Substitutions in a nanobody against a bacterial DUF2958 protein

A tryptophan, the only one in the sequence, marked the binding site on this bacterial DUF2958 domain-containing protein. It lay on a strand among hydrophobic side chains, and the site extended to leucine-rich loops and a helical glutamate.

The target sequence was: MCRLMTPRLEEALKDYPLYSQDGKGKEAVCRTIFAFGAVRWFILEGEKEGNDAILYGIVVGLAEDEYGYISLNELSEVELDFTAQGLGKLQVRQQENFTPTPLKNLQDFRLQQFLARFEH

The starting nanobody was: EVQLVESGGGLVQPGGSLTLSCAASGFTFSLYIMAWYRQAPGKKRELVAGILYDGITAYMDSVKGRFTISRDNAKNSVYLQMNSLRAEDTAVYYCATYGFSGSRLIEVWGQGTLVTVSS

This is the structural model for those sequences.
Amino acid sequence: MCRLMTPRLEEALKDYPLYSQDGKGKEAVCRTIFAFGAVRWFILEGEKEGNDAILYGIVVGLAEDEYGYISLNELSEVELDFTAQGLGKLQVRQQENFTPTPLKNLQDFRLQQFLARFEH
Amino acid sequence: EVQLVESGGGLVQPGGSLTLSCAASGFTFSLYIMAWYRQAPGKKRELVAGILYDGITAYMDSVKGRFTISRDNAKNSVYLQMNSLRAEDTAVYYCATYGFSGSRLIEVWGQGTLVTVSS
């Protein structure tokens, strides 16, 4: 299992398998957040698949903000090694002390901008 | 499509200065890590300097105090000011950024600009 498959992640996704929040839009509960610099993955659902987990959520902070499926193993492999430059390794991390929260209530400007595009 | 174009390379005497520029297109520039790498003939490519999302900079030891990386988010550009140039700084300099395809980190590179330091 990869470094991001933790008991904390398993607890966050308990009872939230893929498709479990279909149709909820911005009322869907964000179960946890992964971050890498300014990039954030707001995770709604997930389930184990072999020796991986497939998550579903919204990524913001890239060229396009979007809903998508996310391989946990692939996310765990994201790393930039700035050790020789004194910054250590930059890796994707699960946000600590996050309380599951409906998407509409998260205080993230890019996320709210993205969600507003779906209110037509 | 993300694209990076370097400019500003050339021939310069030891002790001289050059400013390299890297123009970026096809992405939200302020959200990305930008870096300068260099590669001399027959050597491995090495990370010279980086600038993070929040403006924090980092440099390899041999260029600290001589090189300055900066970014102008309004112009989608990153710069490398190189002062007190030495023969050992001769290399092709590449601008690079890190983006994502889904959850996979990808590297985007420019074509490079040649810097020659020679008396």

All structures and outcomes here were computational predictions, and none was measured in a laboratory. Residues were numbered sequentially along each chain. Each step made substitutions in the parent, the best nanobody up to that point, and they were carried forward only if they improved on it.

Carrying A58Y in CDR2 and S103G in CDR3, the modelled complex appeared less stable than the parent. Binder Ala58 had rested against target Gln85 and Leu87, while binder Ser103 had touched target Leu75 and hydrogen-bonded to Glu74. The variant could not be placed reliably, so crowding by tyrosine and loss of the serine hydroxyl remained only possible causes.

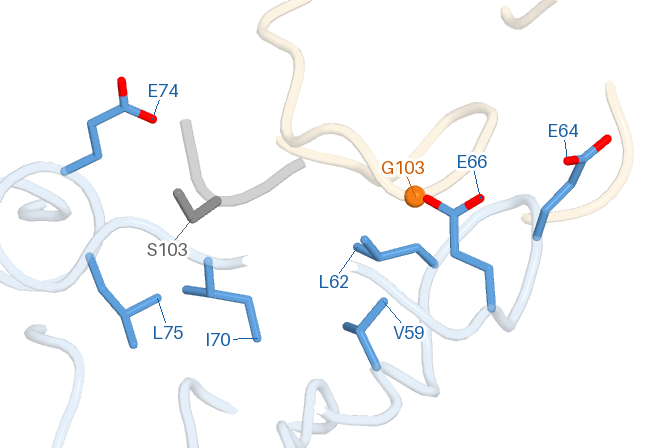
S103G is overlaid on the parent's pose, with the old side chain gray, the new residue orange and target residues, including Glu74 and Leu75, blue. Dashes in these pictures mark polar contacts in a single prediction; a bond that most other predictions lack is treated as absent in the text.

When Y32T was made in CDR1 and Y53D in CDR2, predicted binding went down. Binder Tyr32 had grazed target Leu62, and binder Tyr53 had covered target Gly37 and Ala38. No dependable pose emerged, but a charged aspartate would plausibly suit that nonpolar loop poorly.

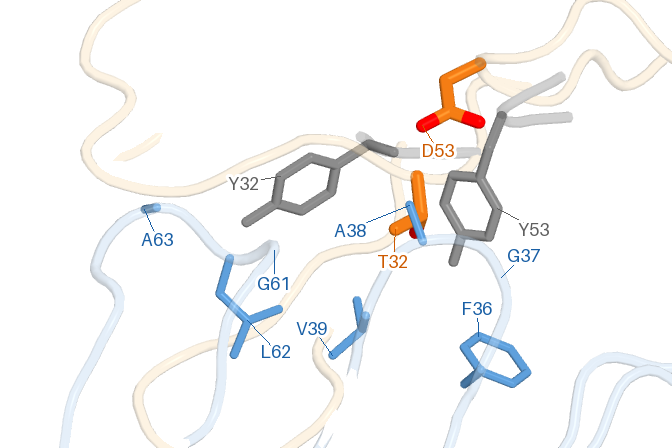
Y53D and Y32T are overlaid on the parent's pose near target Gly37, Ala38 and Leu62.

The effect of I56N in CDR2 with R104Y in CDR3 was to lower predicted affinity. Binder Ile56 had packed against target Leu87, and binder Arg104 had just reached target Glu74. A hydrophobic contact or a charge attraction may have been lost, although the new geometry was uncertain.

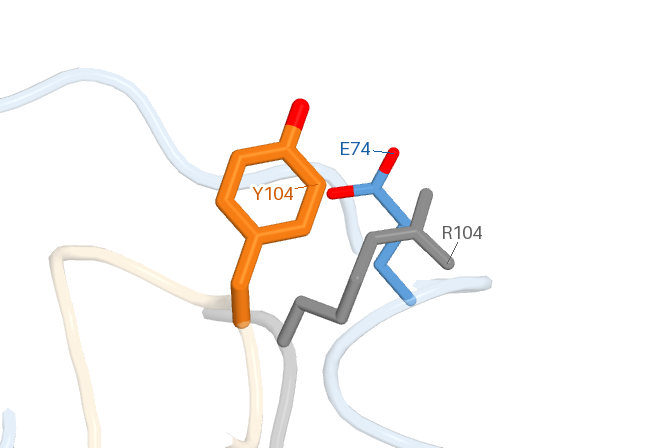
R104Y is shown with target Glu74.

Placed together in the parent's CDR3, R104Y and L105Y seemed unfavorable to computed binding. Binder Leu105 had lain against target Val78 and Leu80, where a larger, more polar tyrosine might fit badly. With no trustworthy pose and R104Y again present, the cause could not be isolated.

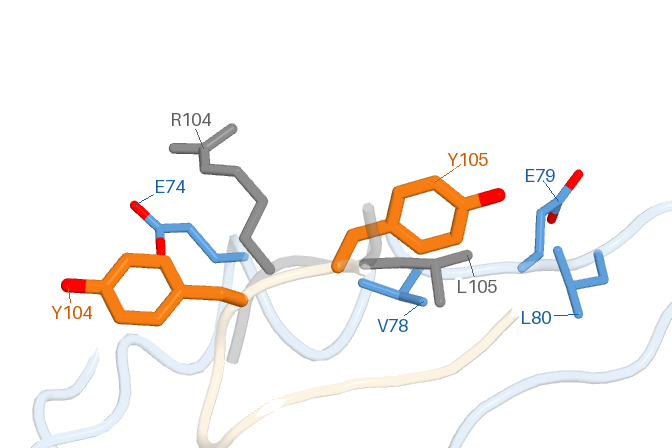
L105Y and R104Y are shown with target Glu74, Val78 and Leu80.

The variant with F27L in CDR1 and F100Y in CDR3 was predicted to bind worse. Binder Phe27 had only brushed target Ala63, but binder Phe100 had nestled among target Phe36, Val39, Trp41, Leu62 and Val78. Burying a hydroxyl there could be costly, though the variant gave no reliable structure to confirm this.

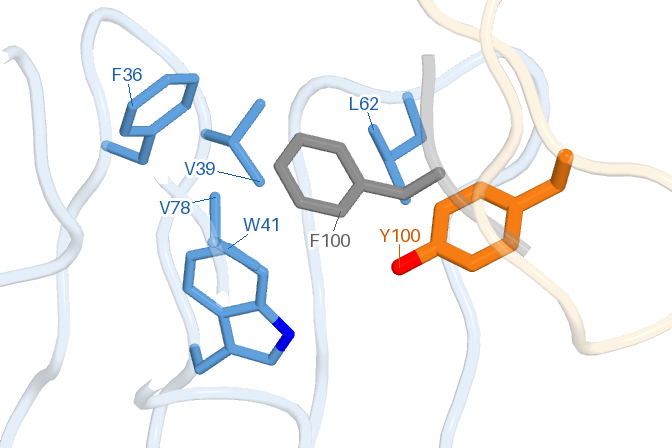
F100Y is overlaid on the parent's pose among target Phe36, Val39, Trp41, Leu62 and Val78.

With Y32N in CDR1, the modelled complex appeared more stable than the parent. Binder Tyr32 had scarcely met target Leu62, whereas the asparagine packed against target Ala38. The shorter side chain perhaps fitted better beside that loop. This variant became the parent.

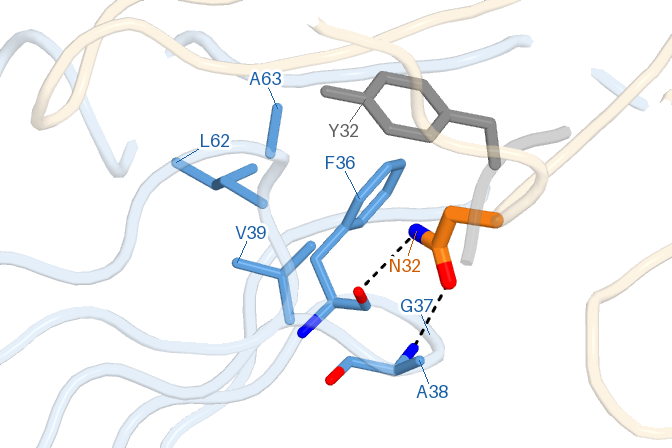
Y32N is shown with target Ala38, Leu62 and neighboring residues.

Once S103Q was made, expected binding fell. Binder Ser103 had engaged Glu74 and Leu75 on a target helix, while the glutamine reached target Gly68 and hydrogen-bonded to the backbone of Tyr69. The longer side chain apparently traded a well-placed bond for a less useful one.

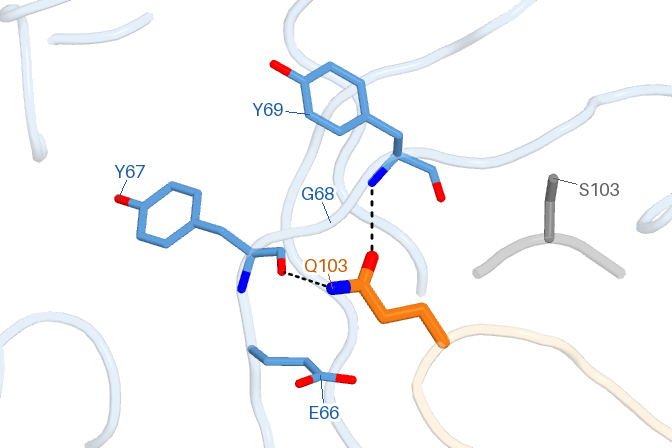
S103Q is shown near target Gly68 and Tyr69, with the parent overlaid on the new pose.

Together, G50F and Y53F in CDR2 lowered predicted affinity. Binder Gly50 had hardly touched target Phe82, and its replacement packed against both Phe82 and Leu87. Binder position 53 kept its contacts. However, binder Ile33 lost target Phe36, and the framework's Leu47 lost a backbone hydrogen bond to target Gln85, suggesting that added bulk disturbed the fit elsewhere.

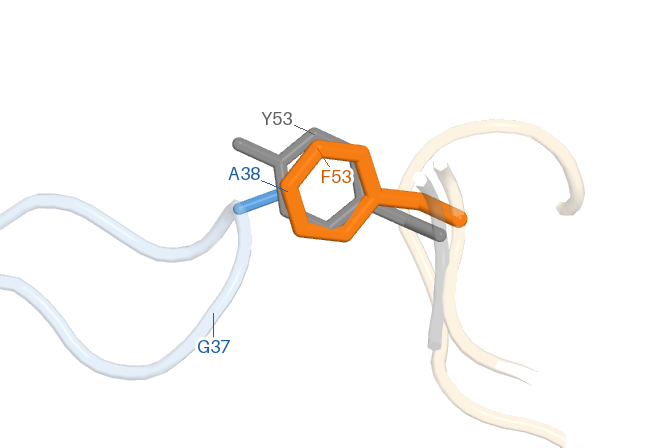
Y53F is shown with target Gly37 and Ala38.

Introducing Y53H in CDR2 and G99I in CDR3 seemed favorable to modelled binding. Histidine kept the tyrosine's contacts with target Gly37 and Ala38, while isoleucine made no lasting contact where glycine had grazed target Leu62. The pose shifted, bringing binder Leu31 against target Gly61 and Arg110 and binder Ile56 against target Leu87, but parting binder Ile33 from target Phe36. This resettling may have explained the gain, and both substitutions passed into the parent.

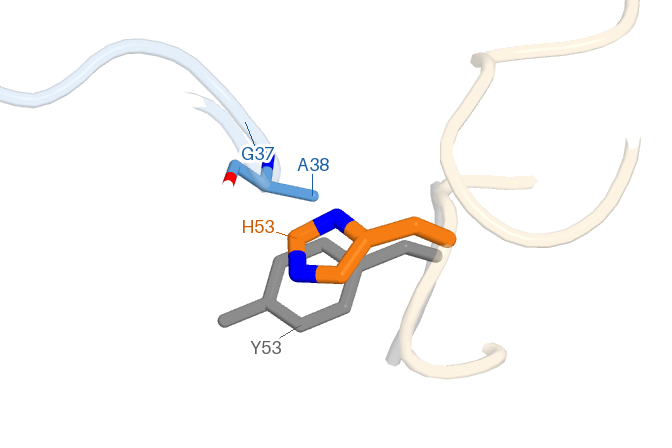
Y53H is shown with target Gly37 and Ala38.

The L31T variant, altered in CDR1, was computed to bind worse. Leucine had touched target Ala38, Gly61 and Arg110. Threonine kept Ala38 and hydrogen-bonded to the Gly61 backbone but no longer reached Arg110, so the new bond apparently did not repay the lost packing.

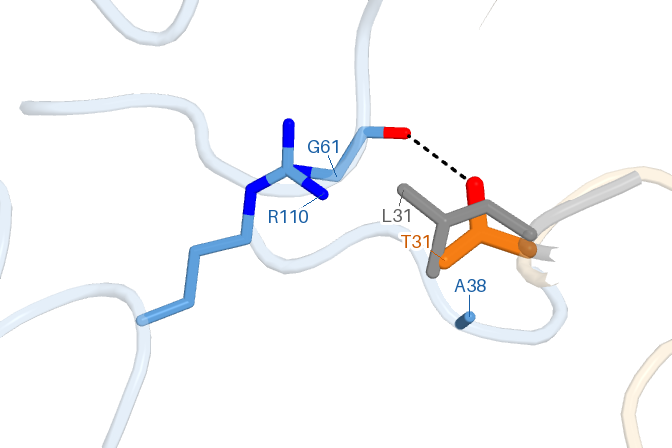
L31T is shown with target Ala38, Gly61 and Arg110.

Carrying Y98I and F100L in CDR3, the predicted complex appeared far less stable than the parent. Binder position 98 still touched target Leu80, but binder Leu100 kept only target Trp41, Leu62 and Val78, losing Phe36 and Val39. The pose moved, and binder Leu31 lost its packing. Leucine probably filled the hydrophobic site less completely, although neither substitution was tested alone.

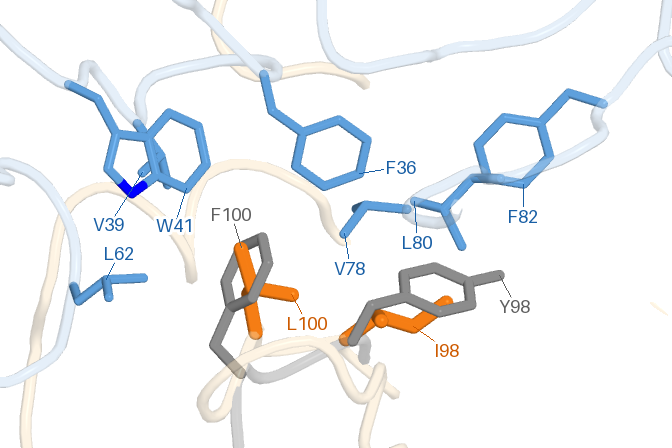
F100L and Y98I are shown with target Phe36, Val39, Trp41 and Leu80.

When S103T and E107D were made in CDR3, predicted binding stayed about the same. Threonine gave up serine's packing against target Glu74 but preserved the hydrogen bond, presumably the more useful interaction. Neither acid at binder position 107 made steady contact with the target. The parent was retained.

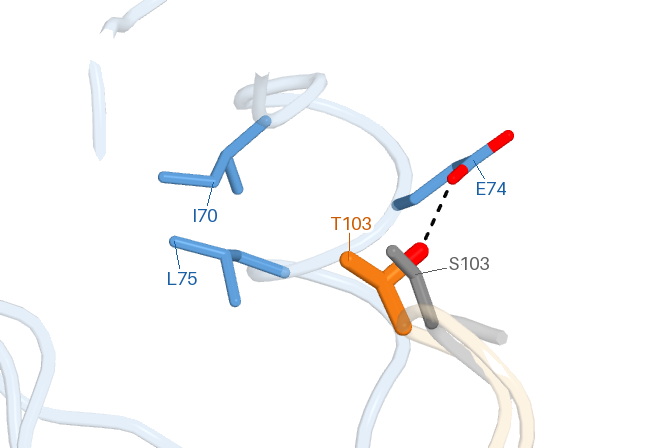
S103T is shown with target Ile70, Glu74 and Leu75.

On its own, A58M lowered computed affinity. Methionine kept alanine's contacts with target Gln85 and Leu87 and added Phe82, while binder Thr28 gained packing and a hydrogen bond with target Arg110. These added contacts did not explain the decline.

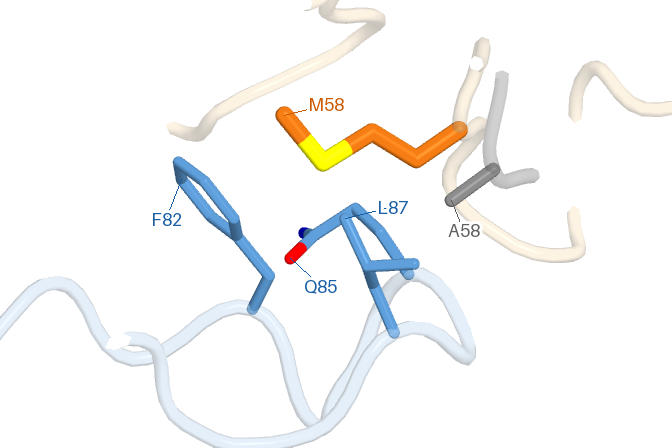
A58M is shown with target Phe82, Gln85 and Leu87.

The pair Y98F and F100N seemed highly unfavorable to predicted binding. Binder Tyr98 had touched target Leu80, and binder Phe100 had filled the site around target Trp41. No credible pose remained. Putting a small polar amide in that hydrophobic setting was the likelier cause.

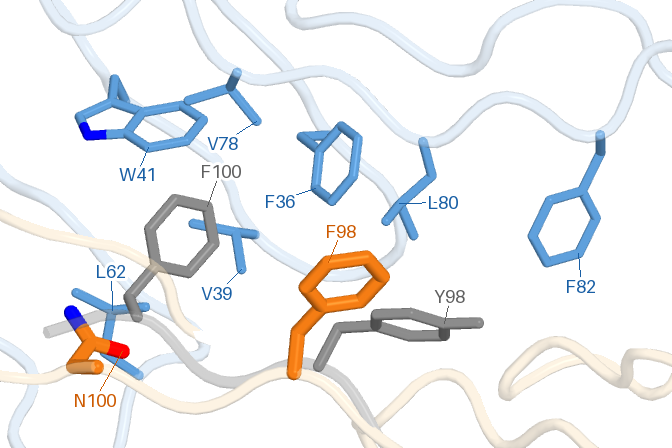
F100N and Y98F are overlaid on the parent's pose near target Phe36, Trp41 and Leu80.

The variant with A58G and Y98V was predicted to bind better. Glycine only skimmed target Gln85 and Leu87, where alanine had packed, and valine kept tyrosine's contact with target Leu80. New hydrogen bonds joined the backbones of binder Tyr59 and target Gln85, and the backbone of binder Gly102 to target Trp41. Binder Ile33 regained target Phe36, although binder Ile56, Ser103 and Leu105 lost packing against target Leu87, Glu74 and Phe36, respectively. Smaller side chains may have let the backbone approach more closely. Both substitutions were kept.

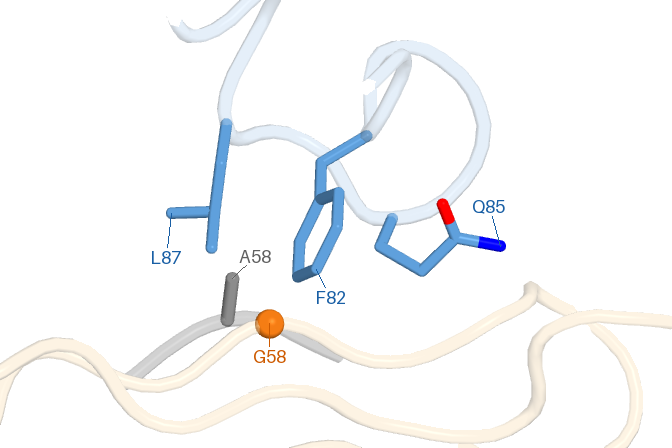
A58G is shown with target Phe82, Gln85 and Leu87.

With H53Y and G58Y, the modelled complex appeared far less stable than the parent. Binder His53 had covered target Gly37 and Ala38, and binder Gly58 had lain near target Gln85 and Leu87. The variant's placement was uncertain, but earlier parents had tolerated Tyr53, so bulk at position 58 was the stronger suspect.

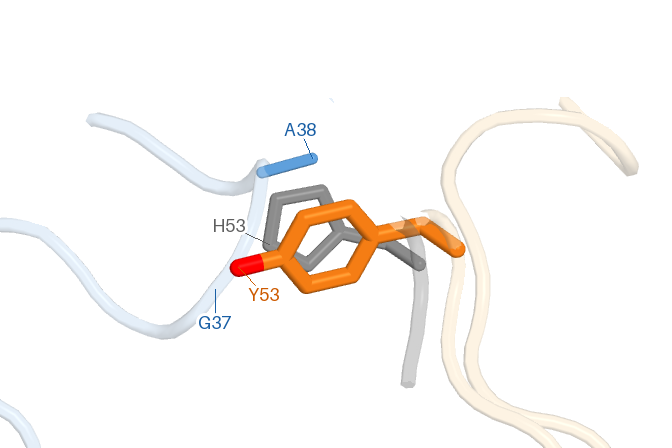
H53Y is shown with target Gly37 and Ala38.

When L31V and F100Y were made, expected binding fell sharply. Binder Leu31 had reached target Ala38, Gly61 and Arg110, and binder Phe100 had contacted target Phe36, Val39, Trp41 and Val78. Shortening the first and adding a hydroxyl to the second could each have hurt, but no reliable pose showed how.

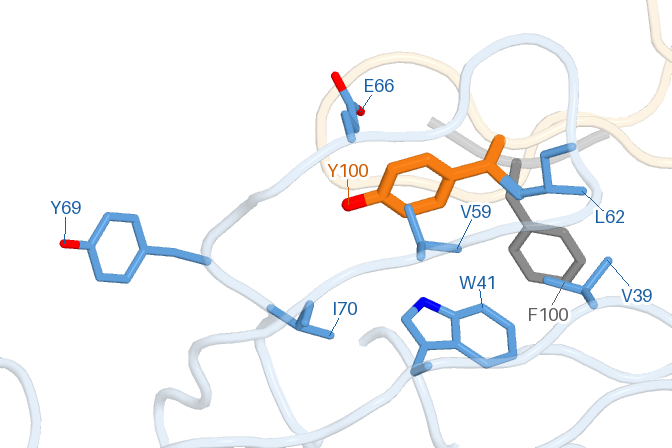
F100Y is shown with target Val39, Trp41 and Leu62.

The best design combined Y32N, Y53H, A58G, Y98V and G99I. It was predicted to bind far better than the start, and its interface was modelled with moderate confidence.

Its sequence was: EVQLVESGGGLVQPGGSLTLSCAASGFTFSLNIMAWYRQAPGKKRELVAGILHDGITGYMDSVKGRFTISRDNAKNSVYLQMNSLRAEDTAVYYCATVIFSGSRLIEVWGQGTLVTVSS

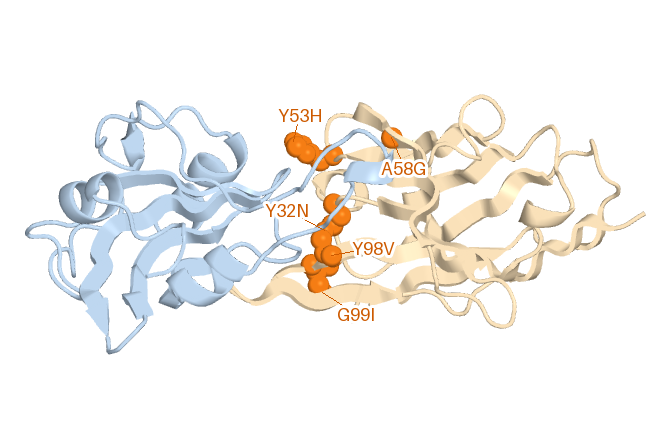
The whole complex is shown with the target pale blue, the binder pale orange and side chains that differ from the start as orange spheres.

Overall, the predictions favored a phenylalanine at binder position 100, set against target Phe36, Val39, Trp41 and Val78. Every variant replacing it fared worse, though each carried a second substitution. They also favored leucine at binder position 31, reaching target Gly61 and Arg110, and a short hydroxyl side chain at binder position 103, bonding to target Glu74. Asparagine was preferred to tyrosine at binder position 32, while binder His53 covered the target's Gly37 and Ala38. The binder's Ile33, Leu47, Leu52, Val98 and Leu105 supplied the surrounding hydrophobic packing.

The predictions disfavored bulk at binder position 58, and possibly at 50, facing the target's Phe82 to Leu87 segment. There, small residues and backbone hydrogen bonds to target Gln85 appeared to serve better than extra side-chain contacts.